Substitutions in a minibinder against an HxlR-type helix-turn-helix protein

The target is an HTH hxlR-type domain-containing protein from Bacilli, and the binder is an 88-residue minibinder with three helices.

Target sequence: MKELTIADTENFEIQSCRIEDGLEVLSGKWKLKILMQIFKNPTIRFSVLQKAIPGITQKMLTKNLRELEAEELIERRVYPTIPPKVEYALTEHGKELAPILDQLHYFGLKHRSYLEQKVNQKNG

Starting binder sequence: DSVERIAIRIAKRQIRIVRRIKRDNPQLAVDVDYFIFLARNYISINRQYIRAEEDDDDDEMSRLLVQIDRAQDLMERQYEKIQRKLNQ

Folding the sequences together gives this model.
Amino acid sequence: MKELTIADTENFEIQSCRIEDGLEVLSGKWKLKILMQIFKNPTIRFSVLQKAIPGITQKMLTKNLRELEAEELIERRVYPTIPPKVEYALTEHGKELAPILDQLHYFGLKHRSYLEQKVNQKNG
Amino acid sequence: DSVERIAIRIAKRQIRIVRRIKRDNPQLAVDVDYFIFLARNYISINRQYIRAEEDDDDDEMSRLLVQIDRAQDLMERQYEKIQRKLNQ
Repeated sequence: MKELTIADTENFEIQSCRIEDGLEVLSGKWKLKILMQIFKNPTIRFSVLQKAIPGITQKMLTKNLRELEAEELIERRVYPTIPPKVEYALTEHGKELAPILDQLHYFGLKHRSYLEQKVNQKNG
Repeated sequence: DSVERIAIRIAKRQIRIVRRIKRDNPQLAVDVDYFIFLARNYISINRQYIRAEEDDDDDEMSRLLVQIDRAQDLMERQYEKIQRKLNQ
């Protein structure tokens, strides 16, 4: 794992201010879960998305989808099928989050494993 | 054009398509008329959503998104029924 240099430390202070901007975009209980579902299912209908996120209400889902649309991270698309289908998808800008979300997920798995291993070593 | 305006345009085209099915297959008239009823309801709900979005009415938009999604399911099932009967 790479360590930060002195130059990276100065950039980190600047990026720490921008990190808060990025976290604000993903703020709240639901936005990250919604984005992960749309990432896993490149186009997804409203009702399928609601069922995929336990505990989210229709009002909560609508509010968070509108906020993500306003940030231009997701968009609604109409597909000319019979009937016409309206689905949510990541914008090109929203797709830039995909590698970030992948790394955050990967770190989460590693962190959980790390803590579990420490508990097992303590008991062993 | 907004996603809802495009969806309305497509639905109107589909009403015209199924009217030809009814003309050529009078035995399917009831099934086609029901699809047209569902499609007209779908169009109406999308128009209501456009107004709700213009009014920034989040509660109404939430309610209408659920109705749009259900209307899509109903139209799809009815169209599949028509197609199955055409193939019998």

The site on the target has two parts. A mostly helical surface presents F46, S47, Q58 and T62 among the basic residues R45, K59, K63 and R66. Beside it, two strands carrying R76, V78, K85 and V86 are joined by a proline-rich loop, P80 to P84, with I82 at its middle. In the starting design, binder helices 1 and 2 lie against the strands and loop, while helix 3 crosses the helical surface and reaches the loop near its far end.

All structures and outcomes here are computed rather than measured, with changes in binding reflecting how a structure prediction model rates each mutant's interface. Every substitution is made in the binder, and each mutant is built from and compared with the baseline, the best design so far.

1. Y79V, late in helix 3, is predicted to weaken binding. The tyrosine rests against target I82, and a short, branched valine may be unable to reach it. The mutant cannot be placed on the target with confidence, however, so this explanation is tentative. The starting design remains the baseline.

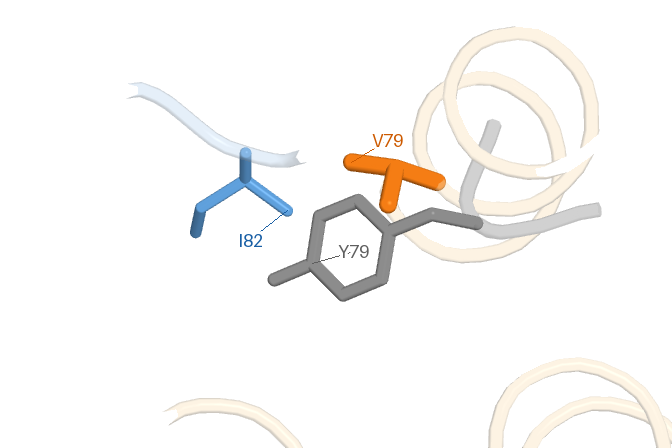
Y79V beside target I82, with the old side chain in gray, the new one in orange and the target residue in blue. Each close-up shows one of several predicted models, with close polar atoms joined by dashes; only those that persist from model to model count as bonds in the text.

2. With D58Y, at the start of helix 3, the modelled interface improves. The aspartate forms a salt bridge with target R66, whereas the tyrosine lies against both K63 and R66 of the target. Lysine and arginine have long nonpolar stems, and covering them with a ring may be worth more than an exposed charge pair. Elsewhere, binder Q72 gains a hydrogen bond to target R45, while binder D69 loses its salt bridge to that arginine and binder S62 its hydrogen bond to the target Q58 backbone. D58Y is carried forward.

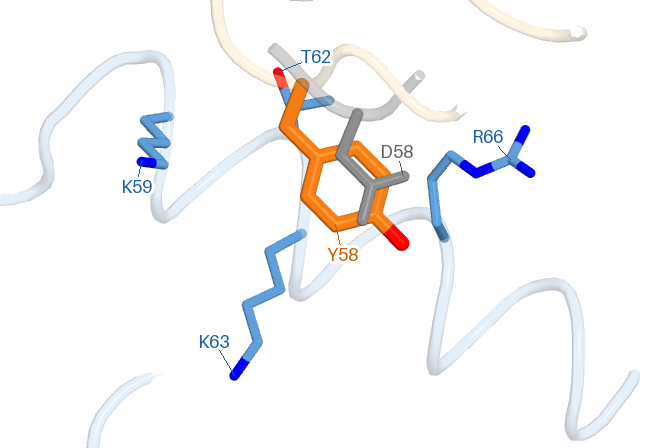
D58Y with target K59, T62, K63 and R66.

3. R63W, in helix 3, leaves predicted binding about the same. Arginine and tryptophan both only graze target Q58, so the large ring apparently finds little surface to cover. The baseline keeps R63.

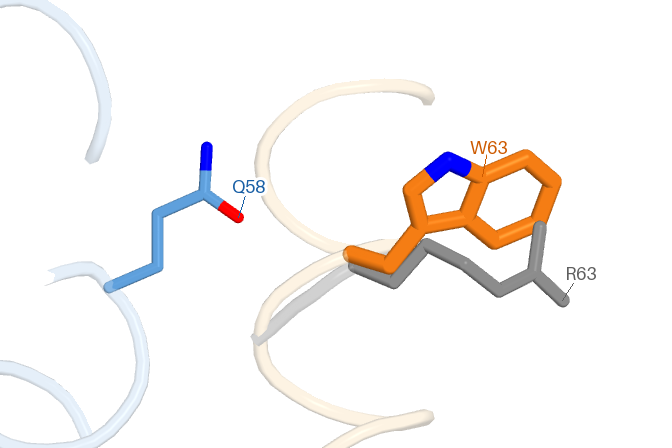
R63W beside target Q58.

4. The helix 2 substitution E53D makes no appreciable difference to the modelled interface. Glutamate both lies against target R66 and forms a salt bridge with it. The shorter aspartate keeps only the salt bridge, which suggests that the packing adds little. The substitution is not retained.

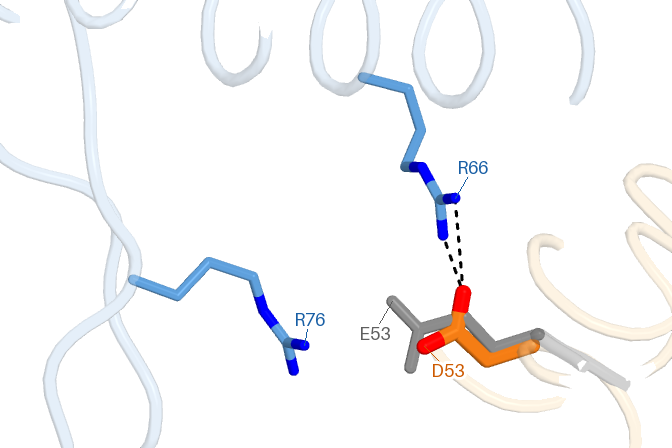
E53D with target R66 and R76.

5. Q14N, in helix 1, is predicted to strengthen binding. Both amides hydrogen-bond to the backbone of target T81 and touch target I82, but in the mutant binder I17 also reaches I82. A side chain shorter by one methylene may let the helix settle closer to the loop. Hydrogen bonds are lost from binder Y42 to the target P84 backbone and from binder Q72 to target R45. The baseline now carries Q14N and D58Y.

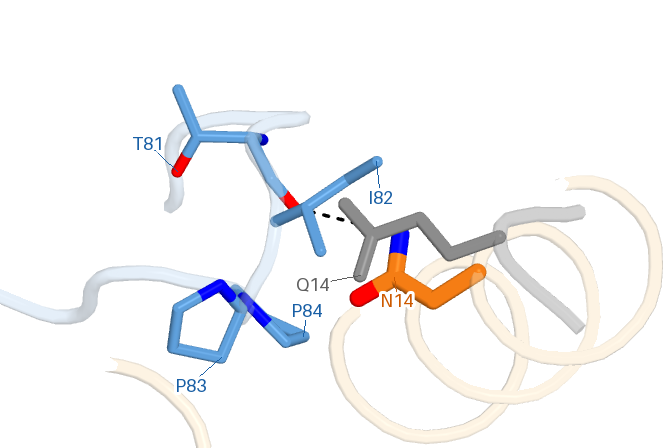
Q14N with target T81, I82, P83 and P84.

6. After D59A, early in helix 3, the modelled interface is essentially unchanged. Alanine still touches target K59 but cannot form the aspartate's salt bridge with it. That charge pair seems to contribute little, as is common where water can compete. D59 stays in the baseline.

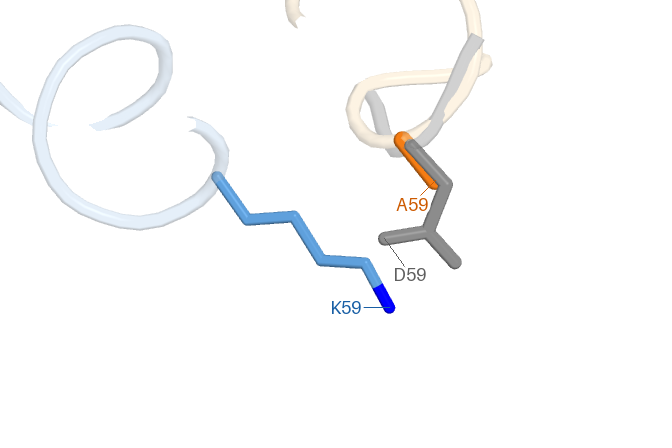
D59A beside target K59.

7. E76N, in helix 3, has little effect on predicted binding. Glutamate and asparagine each sit against target P83, a contact that does not appear to need a negative charge. This mutant is set aside.

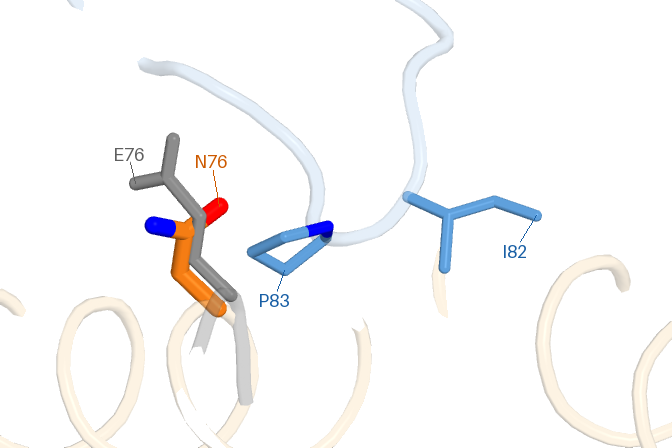
E76N with target I82 and P83.

8. E53D, now made on the baseline containing Q14N, again leaves the modelled interface about level. As before, aspartate preserves the salt bridge from helix 2 to target R66 while giving up the packing against it. The baseline keeps E53.

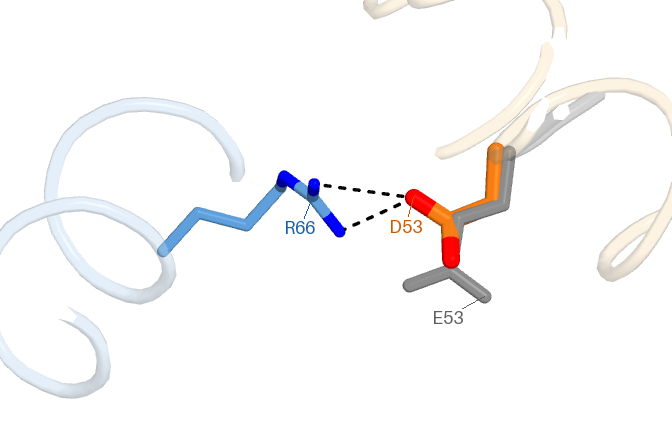
E53D beside target R66.

9. With A7Y, in helix 1, the modelled interface deteriorates sharply. The alanine makes only glancing contact with target V78 and P84. Tyrosine presses against target V78 and V86, and binder V3 loses its own contact with V86. The ring probably crowds a place where the helix must lie close to the strands, and a new hydrogen bond from binder Q72 to the target P84 backbone does not compensate. A7 is retained.

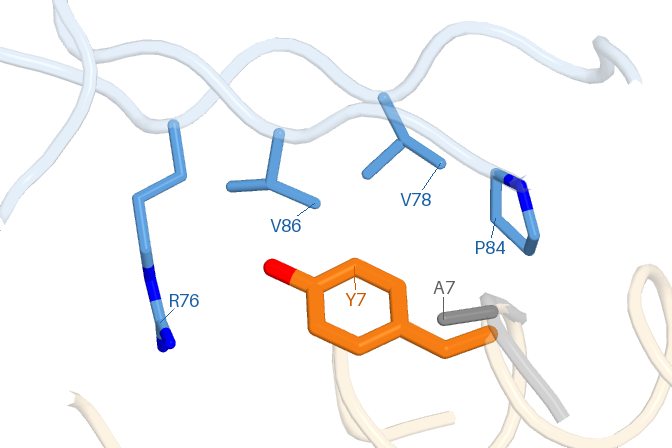
A7Y with target R76, V78, P84 and V86.

10. D69V, midway along helix 3, is predicted neither to strengthen nor to weaken binding. Aspartate touches and hydrogen-bonds to target S47, whereas valine meets target F46. Binder R70 gains a hydrogen bond to target Q58, and target R45 picks up a hydrogen bond from binder Q72 and a salt bridge from binder E76. Meanwhile, binder V3 parts from target V86 and binder E53 from target R66. These gains and losses may cancel, and the baseline stands.

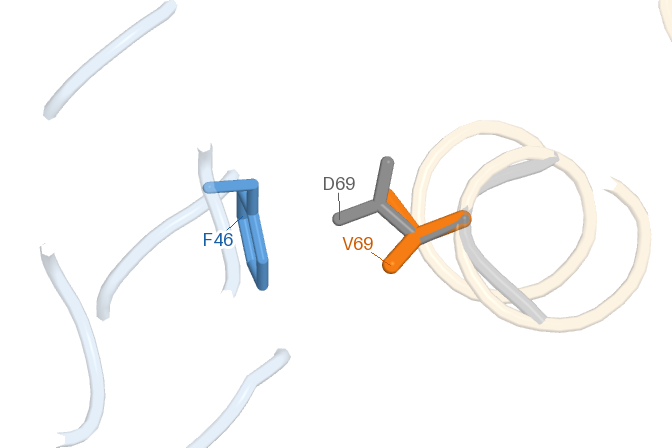
D69V beside target F46, with the old binder superimposed on the new pose.

11. The modelled interface holds steady with Y42F, in helix 2. Either ring rests on target P84. The tyrosine's hydrogen bond to that residue's backbone is already absent from the baseline, which may explain why the hydroxyl is dispensable. Y42 is kept.

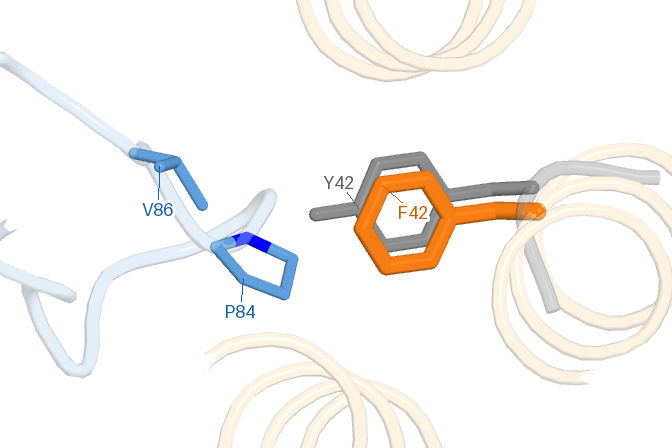
Y42F with target P84 and V86.

12. E53A, in helix 2, leaves predicted binding much as it was. The packing and salt bridge with target R66 give way to a hydrogen bond from the alanine's backbone. Binder D56 now forms a salt bridge with R66, plausibly standing in for the glutamate, and binder Y58 gains contact with target K59. The substitution is not adopted.

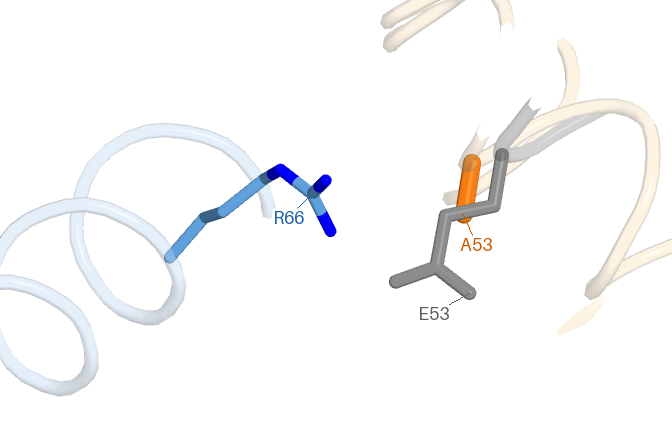
E53A beside target R66.

13. Reversing a helix 3 charge with E76K produces no clear change in the modelled interface. Lysine lies against target P83 just as glutamate and asparagine do, further suggesting that this contact is indifferent to charge. The baseline is unchanged.

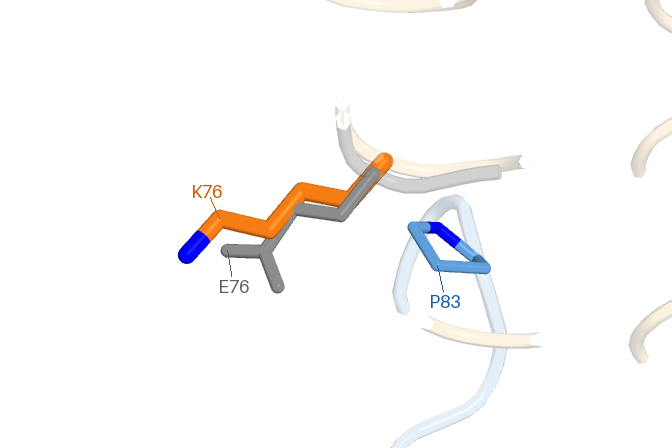
E76K beside target P83.

14. The helix 2 substitution Y49D is predicted to weaken binding. The tyrosine only skims target R66 and R76, while aspartate forms a salt bridge with R66. Binder E53 also gains a salt bridge to target R76, and binder S62 a hydrogen bond to target T62. Along helix 3, however, binder Y58, M61 and S62 lose their packing against target K63, T62 and Q58, respectively. The ring may help hold the helices in a close fit that added polar contacts cannot replace. Y49 stays.

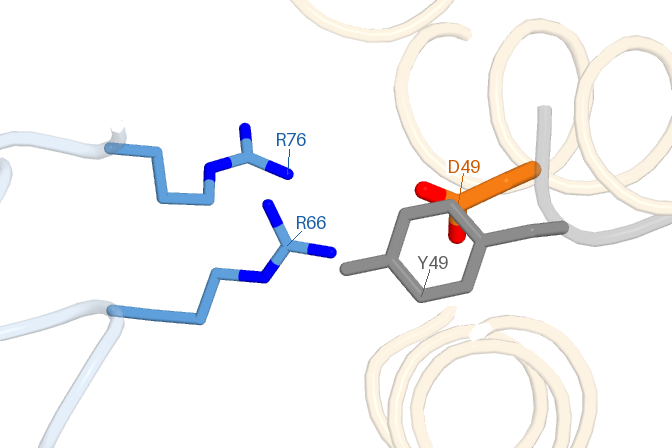
Y49D with target R66 and R76.

15. With E53T, in helix 2, predicted binding is about the same. Threonine scarcely reaches target R66, and the glutamate's packing and salt bridge are gone. Binder D56 again pairs with the arginine, which may offset the loss. The mutant is not carried forward.

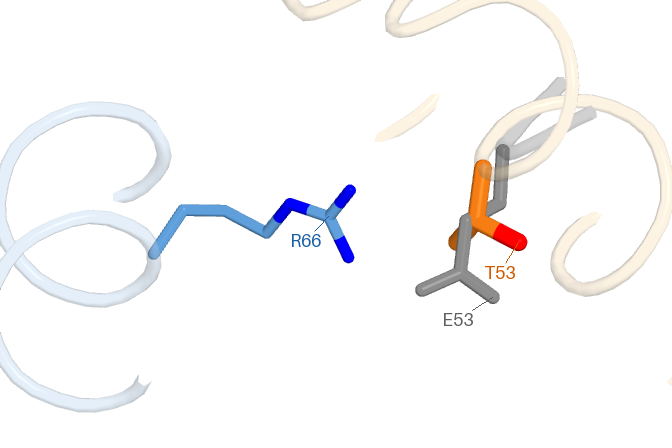
E53T beside target R66.

16. R63L, in helix 3, is neutral for the modelled interface. Like arginine and tryptophan, leucine makes only marginal contact with target Q58, consistent with a position at the edge of the site. The baseline remains as it is.

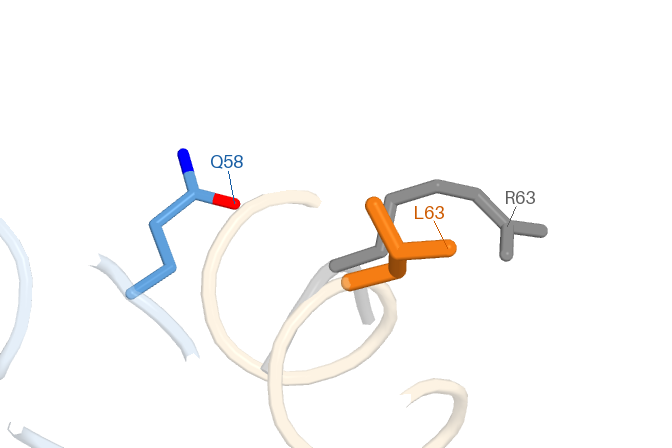
R63L beside target Q58.

17. Y79F, late in helix 3, has no clear effect on predicted binding. Phenylalanine covers target I82 as tyrosine does. Taken with Y79V, this suggests that the ring matters and the hydroxyl does not. Y79 is retained.

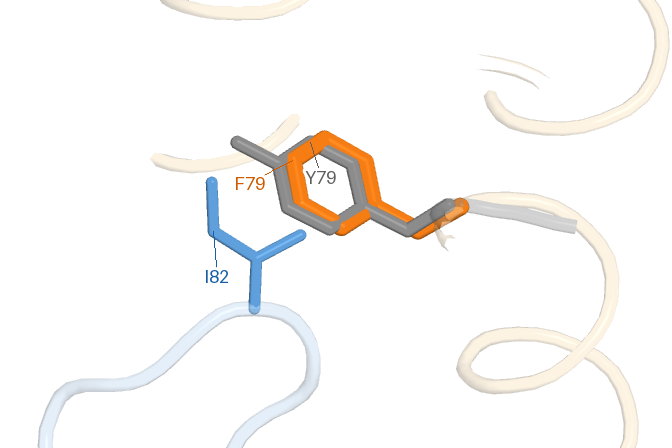
Y79F beside target I82.

18. When S62G, R63K, V66M and E76N are made together in helix 3, the modelled interface improves. Binder S62 lies against target Q58, whereas G62 hydrogen-bonds through its backbone to target T62. Binder M66 keeps the valine's contacts with target F46 and Q58 and extends to target S47. Binder K63 still only brushes target Q58, and binder N76 still rests on target P83. Elsewhere, binder Y58 gains contact with target T62, binder Q72 hydrogen-bonds to target R45 and the P84 backbone, and binder D59 loses its salt bridge to target K59. Glycine may allow a closer approach while the flexible methionine fills nearby space. E76N alone and the other substitutions at binder position 63 are neutral, which fits that reading, but no single substitution can be credited. All four enter the baseline.

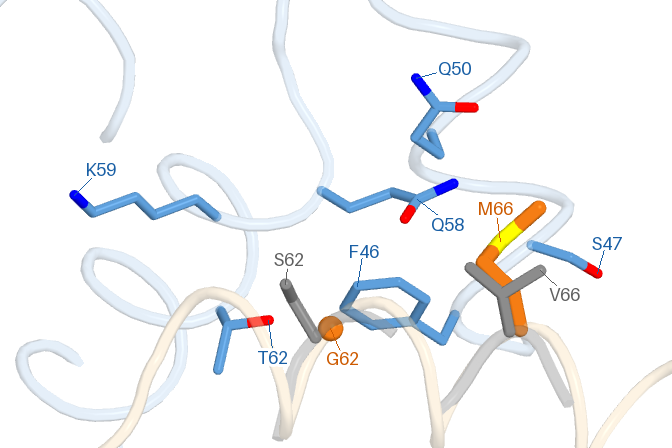
V66M and S62G with target F46, S47, Q50, Q58, K59 and T62.

19. On this baseline, E53A in helix 2 leaves the modelled interface essentially unchanged. Alanine gives up the packing and salt bridge with target R66 and hardly contacts it, while binder D56 once more supplies a salt bridge. E53 is kept.

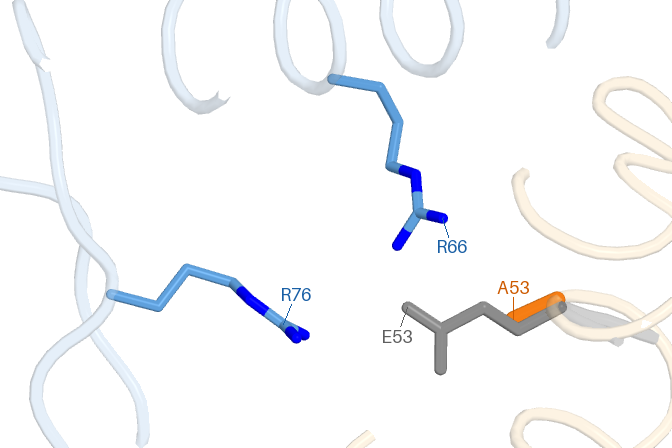
E53A with target R66 and R76.

The best design is mutant 18, which carries Q14N, D58Y, S62G, R63K, V66M and E76N. Its interface is modelled with confidence, and it is predicted to bind far more strongly than the starting design.

Final binder sequence: DSVERIAIRIAKRNIRIVRRIKRDNPQLAVDVDYFIFLARNYISINRQYIRAEEDDDYDEMGKLLMQIDRAQDLMNRQYEKIQRKLNQ

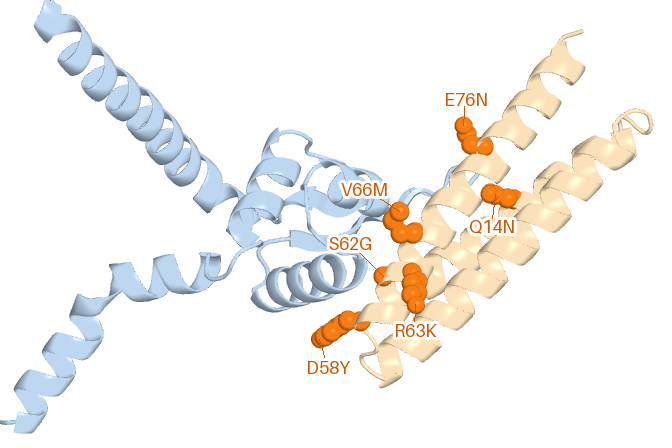
The final complex, with the target in pale blue, the binder in pale orange and the side chains that differ from the start as orange spheres.

The predictions favor a binder that surrounds the target's proline-rich loop with nonpolar side chains. Binder I17, F35 and Y79 gather around target I82, while binder I10, Y42 and M75 cover the prolines. Tyrosine and phenylalanine serve about equally at binder positions 42 and 79, and asparagine is preferred to glutamine at position 14, where it bonds to the target T81 backbone. Along the target's strands, binder V3 and I6 provide packing, with a small residue favored at position 7.

On the target's helical surface, the predictions favor tyrosine at binder position 58 against target K63 and R66, together with nonpolar M61 and L65 in the binder. Binder G62 and M66 are supported only as part of a combined change. Binder D69, Q72 and D73 provide polar contacts around target R45 and S47, although valine is tolerated at 69, and binder positions 53, 59, 63 and 76 accept every replacement tried. Although the site is basic, close packing appears to count for more than additional salt bridges. The changes to avoid in the binder, according to the predictions, are a bulky ring at position 7, aspartate in place of the ring at 49, and a short, branched side chain at 79.